A surface that mixes charged and hydrophobic side chains poses a chemical problem: a binder must cover the nonpolar groups without leaving nearby charges or backbone amides stripped of water and unpaired. The target here, chloroplast translation initiation factor IF-1 from Chlorophyceae, presents such a mixture across its strands and loops. The binder is a nanobody (VHH).

Target sequence: MNQLKKSFSPTEGKKDQNNLINDPQKNKQKKQKKLVDMEGLVTHNLSNGKFRLKLENGVEVIGHLSGKIRQNRIKIVVGDKVTVELSPYDLTKGRITYRHR

Starting nanobody: QVQLQESGGGLVQAGGSLRLSCAASGSISSFWLMGWYRQAPGKEREFVAGIFSNGRTDYADSVKGRFTISRDNAKNTVYLQMNSLKPEDTAVYYCAVHNLEPVGGGSYRFRVLIYWGQGTQVTVSS

Co-folded model of the target and the binder:
Amino acid sequence: MNQLKKSFSPTEGKKDQNNLINDPQKNKQKKQKKLVDMEGLVTHNLSNGKFRLKLENGVEVIGHLSGKIRQNRIKIVVGDKVTVELSPYDLTKGRITYRHR
Amino acid sequence: QVQLQESGGGLVQAGGSLRLSCAASGSISSFWLMGWYRQAPGKEREFVAGIFSNGRTDYADSVKGRFTISRDNAKNTVYLQMNSLKPEDTAVYYCAVHNLEPVGGGSYRFRVLIYWGQGTQVTVSS
């Protein structure tokens, strides 16, 4: 769900303990969303880019194709092993981000 | 390491009730899901019920309305109250704990480590 910006600019604040109290750049590190990666097996094609998946922990979820999977024209079929990106708060749905051979 | 001790299985007549308990001990540093799975002979292990670290619960369709999961936070123990039992509920029931482990040292991506109990038999006779 949440993206991580890959910026390599240093989070340059002044490095004085007292000066950091007035520096709002400490708030830039507030993307606290957890993303859980799991592998799963495609068990059903549900159409419209949705699939039923059995995750490696045995939980069944509905996976939808990521934009990258669609953009690269990767075909997902029953029996494929995939990587699924999950939110800890919504175990019933995930995003298929990679097809393993 | 996490150790899980299940109890409460047994033989019961259809329509009856059982309550399963799973006590977790050891280092549970960042659990994501505690719950119950079951495996009937000749079938694959299936999810039954779970309680997430934020308190949300989830149930397999086949048990909704009959089973209730709960957790005692102080004891790291989960319970599965099973009411209106049916012969198709016959299975070995496994407790499981899903812990999150950071990937690559970061704090935003995780993988799941799963710890399993030994299982407890539930048999529902007609």

Nothing is measured in the laboratory: all structures are computed, and each effect is judged by how a prediction rates the interface. Residues are numbered sequentially along each chain, not by an antibody scheme. Each mutant is built on and compared with the parent, the best design up to that point, and all mutations are in the nanobody.

## Mutant 1: positions 58 and 108

Asparagine goes in place of Asp58 in CDR2, and glycine in place of Tyr108 in CDR3. The starting design cannot be placed reliably on the target, so neither old residue has known contacts. The mutant ranks better and becomes the parent.

Gly108 forms a main-chain hydrogen bond with target Leu35, while Asn58 grazes the target loop from Tyr89 to Thr92. Glycine's flexibility may help CDR3 lie along the strand, and removing a negative charge near target Asp90 may also help, but the effects cannot be separated.

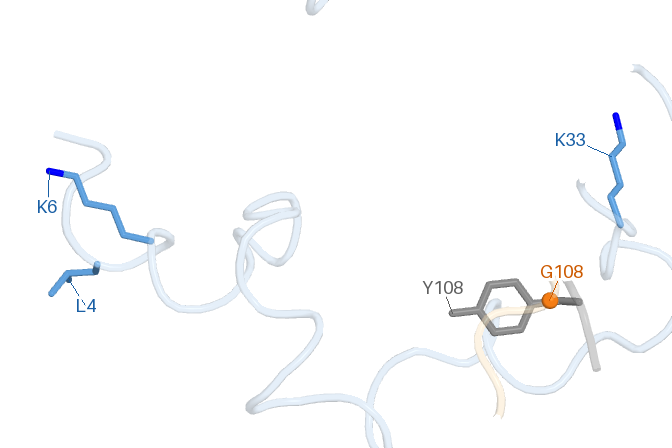
Glycine (orange) in place of Tyr108 (gray), with target Leu4, Lys6 and Lys33 in blue. Dashes in these pictures mark polar contacts in a single prediction; the description keeps to bonds found in a majority of the models.

## Mutant 2: positions 32 and 100

This mutant has phenylalanine in place of Trp32 (CDR1) and arginine in place of Leu100 (CDR3). Trp32 rests against target Val36, Pro88 and Leu91 and hydrogen-bonds to the Pro88 backbone; Leu100 also contacts Val36. Predicted affinity falls sharply.

No dependable binding mode emerges. Phenylalanine lacks the indole NH, and arginine brings a charge to a nonpolar spot, so either could be responsible.

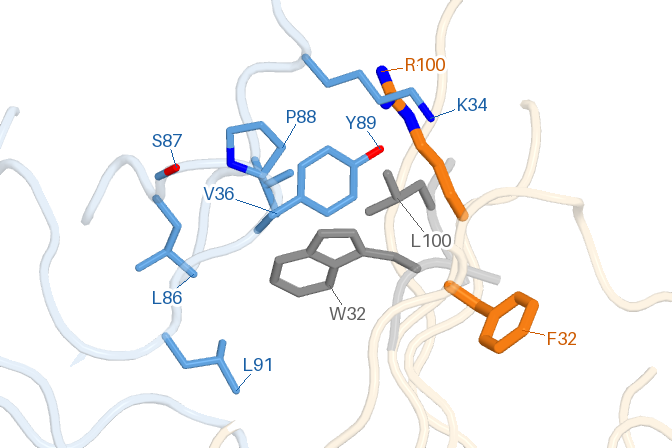
Phe32 and Arg100 overlaid on the parent's pose, near target Val36, Pro88 and Leu91.

## Mutant 3: position 32

Isoleucine in place of Trp32 is the sole mutation, removing the ring that spans target Val36, Pro88 and Leu91. The mutant ranks far worse.

Its position on the target is uncertain. Hydrophobicity alone is evidently insufficient here; the site probably needs the indole's broad face, its hydrogen bond, or both.

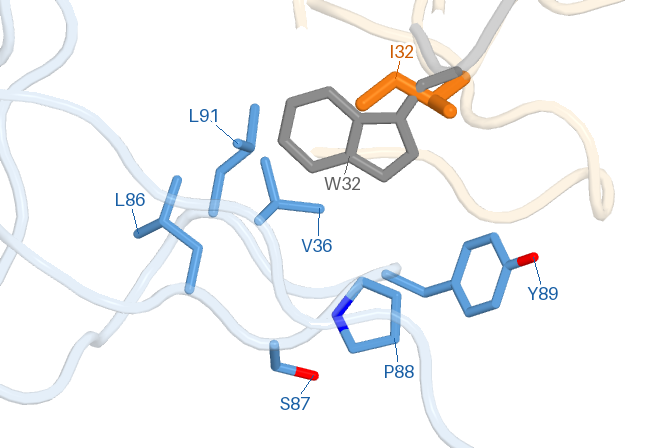
Isoleucine in place of Trp32, overlaid on the parent's pose beside target Val36, Pro88 and Leu91.

## Mutant 4: position 33

Valine goes in place of Leu33, a CDR1 residue that lies against target Leu91. This is predicted to weaken binding greatly.

The complex is no longer well defined. Valine is shorter and branches next to the backbone, so it may fail to reach Leu91 or may disturb the support for neighbouring Trp32.

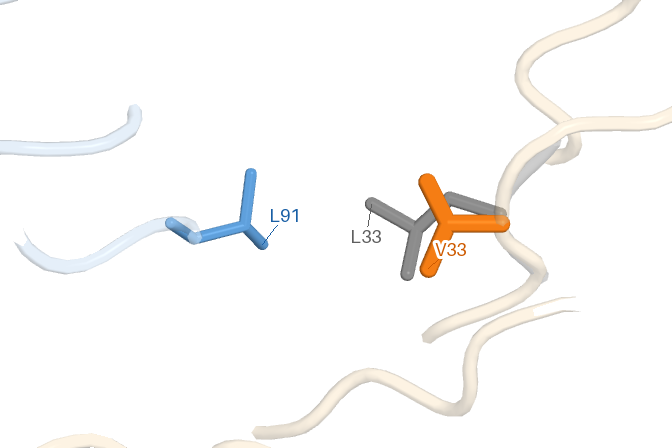
Valine in place of Leu33, overlaid on the parent's pose with target Leu91.

## Mutant 5: positions 58 and 109

The mutations are glutamine in place of Asn58, which only skims the target's Tyr89 loop, and aspartate in place of Arg109. That CDR3 arginine leans on target Leu35 and forms salt bridges with Asp37 and Glu85. The modelled interaction gets weaker.

No convincing arrangement is found. Charge reversal beside the target's carboxylates is the likelier cause, although the longer amide at 58 is not tested separately.

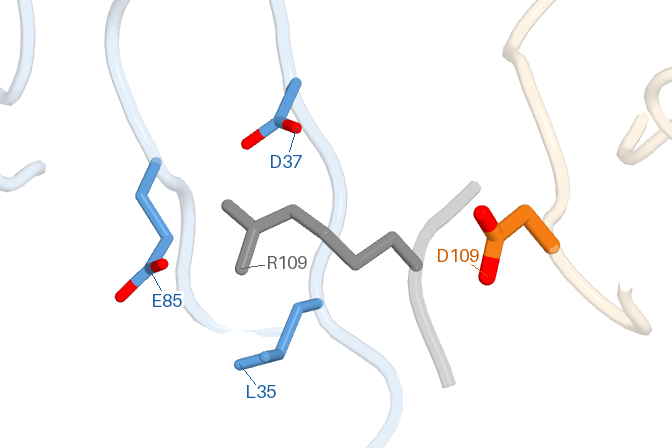
Aspartate in place of Arg109, overlaid on the parent's pose near target Leu35, Asp37 and Glu85.

## Mutant 6: positions 54, 100 and 109

Isoleucine goes in place of Asn54 (CDR2), phenylalanine in place of Leu100, and lysine in place of Arg109. The old residues meet, respectively, target Tyr89, Val36, and the Leu35, Asp37 and Glu85 cluster. The result ranks far worse.

The nanobody has no settled placement. Lysine keeps the charge but lacks the guanidinium group that can bridge carboxylates; the altered shapes at 54 and 100 could matter as much.

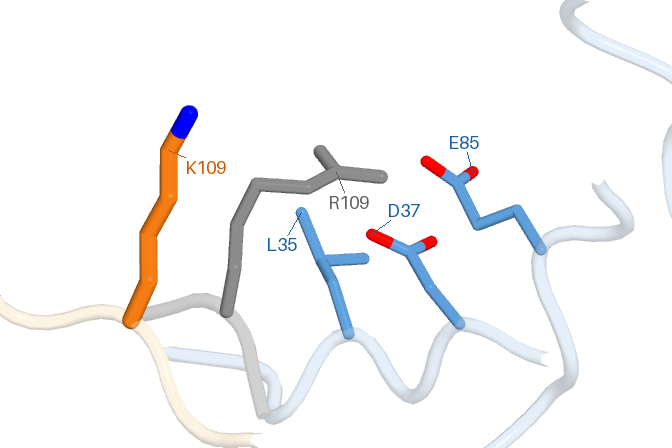
Lysine in place of Arg109, overlaid on the parent's pose near target Leu35, Asp37 and Glu85.

## Mutant 7: positions 109 and 110

Threonine in place of Arg109, the partner of target Asp37 and Glu85, is combined with aspartate in place of Phe110. Phe110 lies against target Lys34, and its main chain pairs with Leu35 and Asp37. Predicted affinity drops steeply.

The prediction cannot fix the nanobody's position. Losing a positive charge and adding a negative one plausibly makes this CDR3 segment a poor match for the acidic strand.

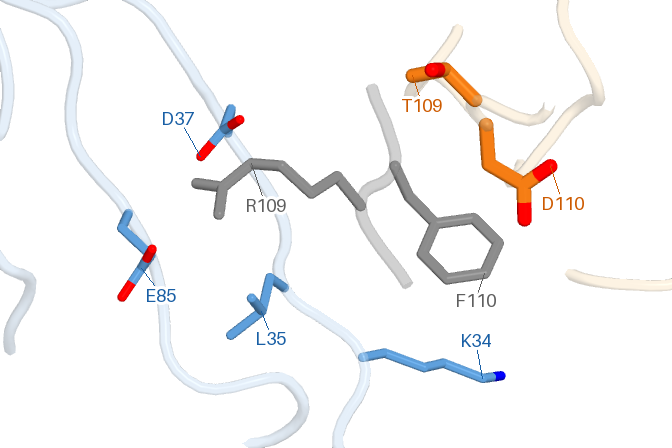
Thr109 and Asp110 overlaid on the parent's pose, with target Lys34, Leu35, Asp37 and Glu85.

## Mutant 8: positions 109, 110 and 114

CDR3 receives tyrosine in place of Arg109, tryptophan in place of Phe110, and threonine in place of Ile114. The first two old residues line the target from Lys34 to Asp37, with Arg109 also reaching Glu85; Ile114 contacts target Asn57. The mutant is predicted to weaken binding.

No trustworthy docking results. Aromatic bulk presumably cannot replace the salt bridges, though any of the mutations may contribute.

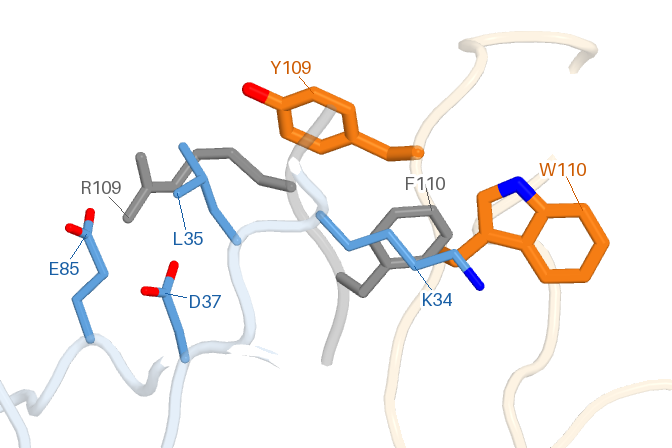
Tyr109 and Trp110 overlaid on the parent's pose, with target Lys34, Leu35, Asp37 and Glu85.

## Mutant 9: position 53

Asparagine goes in place of Ser53, a CDR2 residue in marginal contact with target Tyr89. Predicted affinity is essentially unchanged, and the parent is retained.

Asn53 finds no consistent partner. The nanobody shifts, and Phe110 loses its main-chain hydrogen bond to target Asp37. Position 53 seems peripheral.

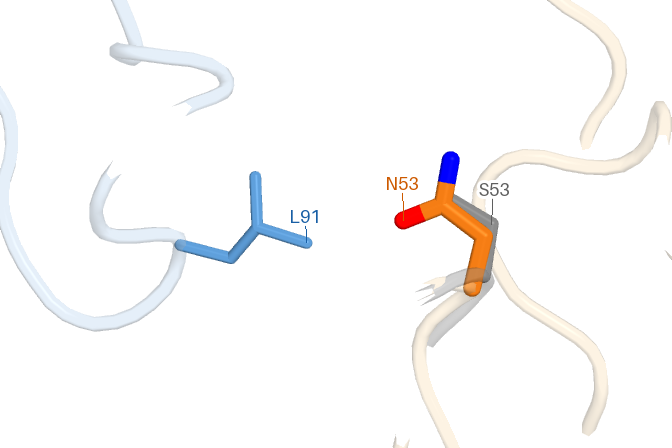
Asparagine in place of Ser53 near target Leu91, with the parent overlaid on the new pose.

## Mutant 10: position 52

Isoleucine goes in place of Phe52, which sits in CDR2 against target Tyr89 and Leu91. The modelled interaction gets much stronger, and this mutant becomes the parent.

Ile52 touches the same residues, but the nanobody repositions and its Asn54 gains a hydrogen bond to the target Tyr89 backbone. The smaller aliphatic side chain probably lets CDR2 settle more snugly against this loop.

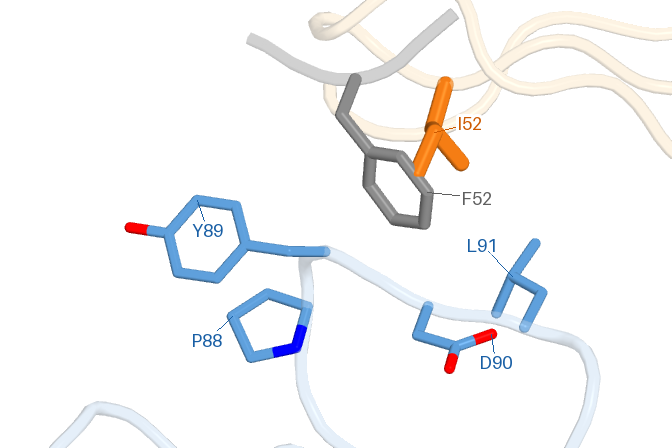
Isoleucine in place of Phe52, beside target Pro88, Tyr89, Asp90 and Leu91.

## Mutant 11: positions 56, 98 and 112

This mutant carries glycine in place of Arg56 (CDR2), with glutamine in place of His98 and proline in place of Val112 (both CDR3). Arg56 hydrogen-bonds to the target Tyr89 backbone, His98 contacts and hydrogen-bonds to target Asn57, and Val112 rests on target Met38. Predicted affinity rises, so all three are carried forward.

Gln98 and Pro112 keep their predecessors' contacts, whereas Gly56 merely brushes target Leu91. The pose adjusts, bringing the nanobody's Asn58 against Leu91. Less bulk in CDR2 or a stiffer CDR3 could explain the gain, but no mutation can be credited individually.

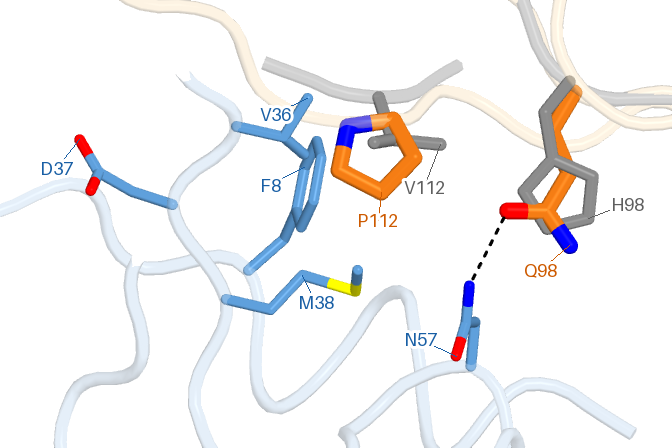
Gln98 and Pro112 near target Met38 and Asn57, with the parent overlaid on the new pose.

## Mutant 12: positions 54 and 100

Tyrosine goes in place of both Asn54, which hydrogen-bonds to the target Tyr89 backbone, and Leu100, which contacts target Val36. The mutant ranks far worse.

In a shifted pose, Tyr54 lies against Tyr89 without the hydrogen bond. Tyr100 touches target Phe8, Val36 and Pro88 and makes main-chain hydrogen bonds with Phe8 and Ser9, while Trp32 gains contact with target Met38. These added contacts do not explain the decline; the larger rings may displace a better fit.

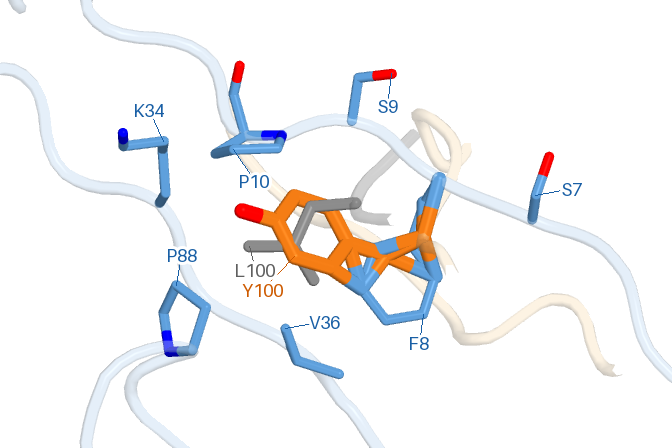
Tyrosine in place of Leu100, with target Phe8, Ser9, Val36 and Pro88.

## Mutant 13: positions 52 and 54

Phenylalanine returns in place of Ile52, which contacts target Tyr89 and Leu91, alongside tyrosine in place of Asn54, the partner of the Tyr89 backbone. Predicted affinity falls.

Phe52 now meets target Val59 and Leu91. Tyr54 covers target Pro88 to Asp90 and hydrogen-bonds to the Leu91 backbone. However, the nanobody moves: Trp32 leaves target Val36, Leu33 leaves Leu91, and Asn58 loses a hydrogen bond to the Leu91 backbone. Bulk in CDR2 appears to gain local contacts at the expense of others.

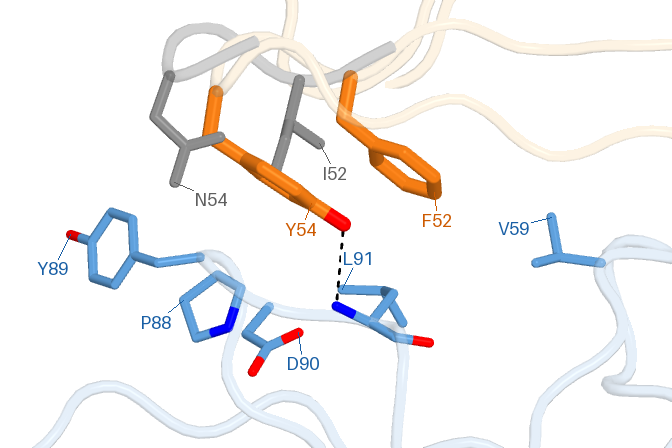
Phe52 and Tyr54, with target Val59 and the loop from Pro88 to Leu91.

## Mutant 14: positions 56, 100 and 112

Arginine goes in place of Gly56, phenylalanine in place of Leu100, and aspartate in place of Pro112. Gly56 scarcely reaches target Leu91, while Leu100 and Pro112 rest on target Val36 and Met38, respectively. The modelled interaction gets much weaker.

The orientation becomes unreliable. Earlier parents accommodate Arg56, so suspicion falls mainly on the ring at 100 and the charge beside Met38.

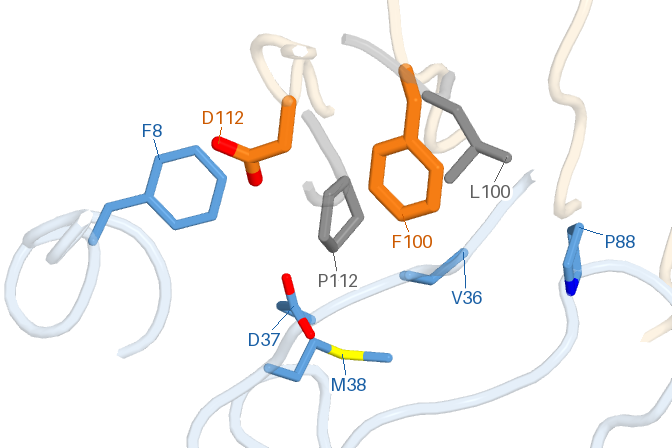
Phe100 and Asp112 overlaid on the parent's pose, near target Val36, Asp37 and Met38.

## Mutant 15: positions 54, 109 and 114

The mutations are histidine in place of Asn54, lysine in place of Arg109, and aspartate in place of Ile114. Asn54 bonds to the target Tyr89 backbone, Arg109 pairs with target Asp37 and Glu85, and Ile114 lightly touches target Asn57. Together they are predicted to weaken binding severely.

The nanobody shifts, with His54 against Tyr89 but not hydrogen-bonded, and neither Lys109 nor Asp114 holds a lasting contact. This suggests that positive charge alone does not secure the salt bridges, although the other mutations confound the comparison.

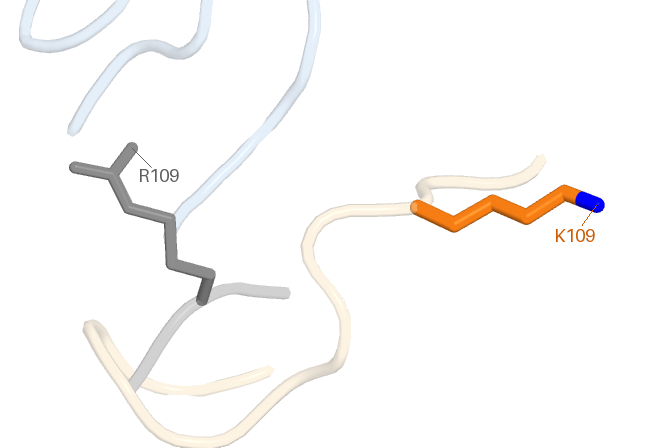
Lysine in place of Arg109, with the parent overlaid on the new pose and no target residue near enough to draw.

## Mutant 16: positions 52 and 103

Leucine goes in place of Ile52, which contacts target Tyr89 and Leu91, and tyrosine in place of Val103, a CDR3 residue with no regular partner. The mutant ranks about level with the parent, which is kept.

Leu52 preserves those contacts and adds target Asp90. Tyr103 contacts and hydrogen-bonds to target Asp37, and Ile114 closes on target Asn57. Either aliphatic isomer seems acceptable at 52, unless the two mutations offset each other.

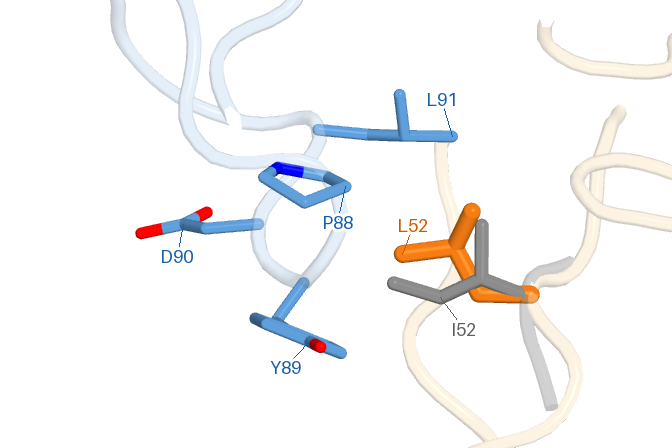
Leucine in place of Ile52, beside target Pro88, Tyr89, Asp90 and Leu91.

## Mutant 17: positions 58, 110 and 112

Proline goes in place of Asn58, isoleucine in place of Phe110, and serine in place of Pro112. Asn58 now contacts target Val59 and Leu91 and hydrogen-bonds to the backbones of Glu60 and Leu91. Phe110 lies on target Lys34 and pairs with Leu35 and Asp37, and Pro112 covers target Met38. Predicted affinity falls a long way.

No clear complex is obtained. Proline cannot reproduce asparagine's hydrogen bonding, and both CDR3 mutations reduce nonpolar surface, so several causes are plausible.

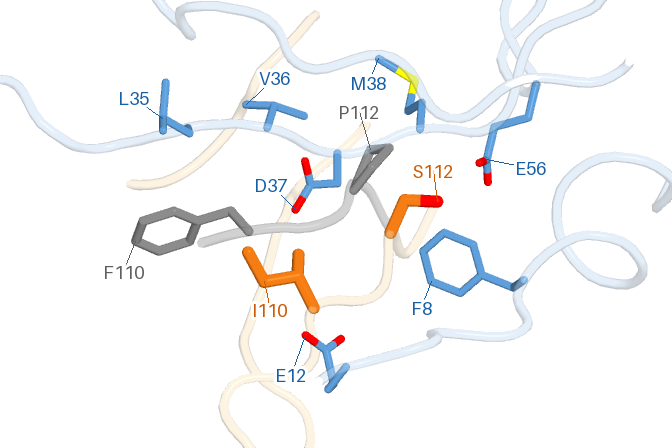
Ile110 and Ser112 overlaid on the parent's pose, along target Leu35 to Met38.

## Mutant 18: position 100

Valine goes in place of Leu100, the neighbour of target Val36. The mutant ranks far worse.

Val100 still touches Val36, but the pose changes. The nanobody may have to move to keep a shorter side chain in contact. Since larger residues here also fare badly, albeit alongside other mutations, leucine's particular size and shape probably matter.

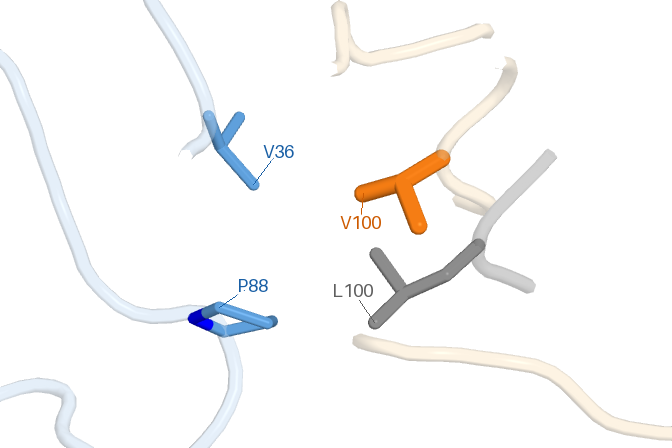
Valine in place of Leu100, with target Val36 and Pro88.

## The final design and what the target favors

The best design is mutant 11, which ranks far better than the start and has a confidently predicted interface. Its acquired residues are Ile52, Gly56, Asn58, Gln98, Gly108 and Pro112.

Final nanobody: QVQLQESGGGLVQAGGSLRLSCAASGSISSFWLMGWYRQAPGKEREFVAGIISNGGTNYADSVKGRFTISRDNAKNTVYLQMNSLKPEDTAVYYCAVQNLEPVGGGSGRFRPLIYWGQGTQVTVSS

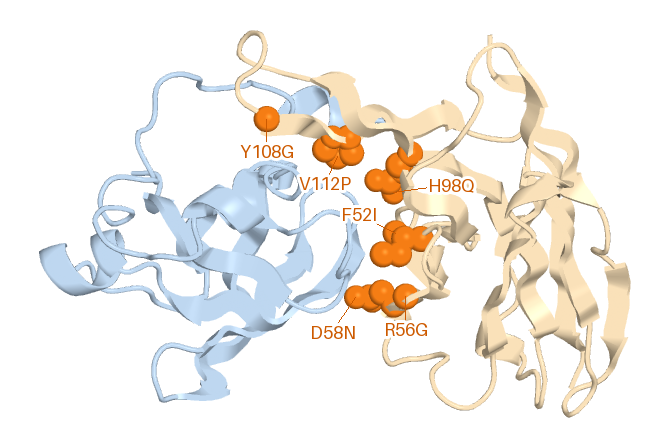
The final complex, with the target pale blue, the nanobody pale orange, and side chains that differ from the start as orange spheres.

The predictions favor closely fitted hydrophobic cover for target Val36, Pro88, Tyr89 and Leu91. Single mutations support tryptophan at nanobody position 32, leucine at 33 and 100, and isoleucine over phenylalanine at 52, where leucine also appears tolerated. Small amides at 54 and 58 supply hydrogen bonds to the target backbone.

Along the target strand from Leu35 to Met38, the favored arrangement is main-chain pairing through the nanobody's Gly108 and Phe110, Arg109 bridging target Asp37 and Glu85, and a compact nonpolar residue at 112. These preferences rest on combined mutations and are less certain, as is Gln98 beside target Asn57.

Other contacts go untested. The nanobody's Arg111 pairs with target Glu56 and the Asp37 backbone, framework Tyr37 meets target Asn57, and framework Phe47 covers target Gly58 and Val59. Framework Asp61 remains close to the like charge of target Glu60.

The predictions argue against shrinking the hydrophobic anchors at 32, 33 and 100 and, more tentatively, against aromatic rings at 54 or 100, acidic residues at 109, 110 or 112, and any replacement of Arg109, even by lysine. Extra contacts bring no predicted benefit in themselves, especially when they move the nanobody off its existing ones.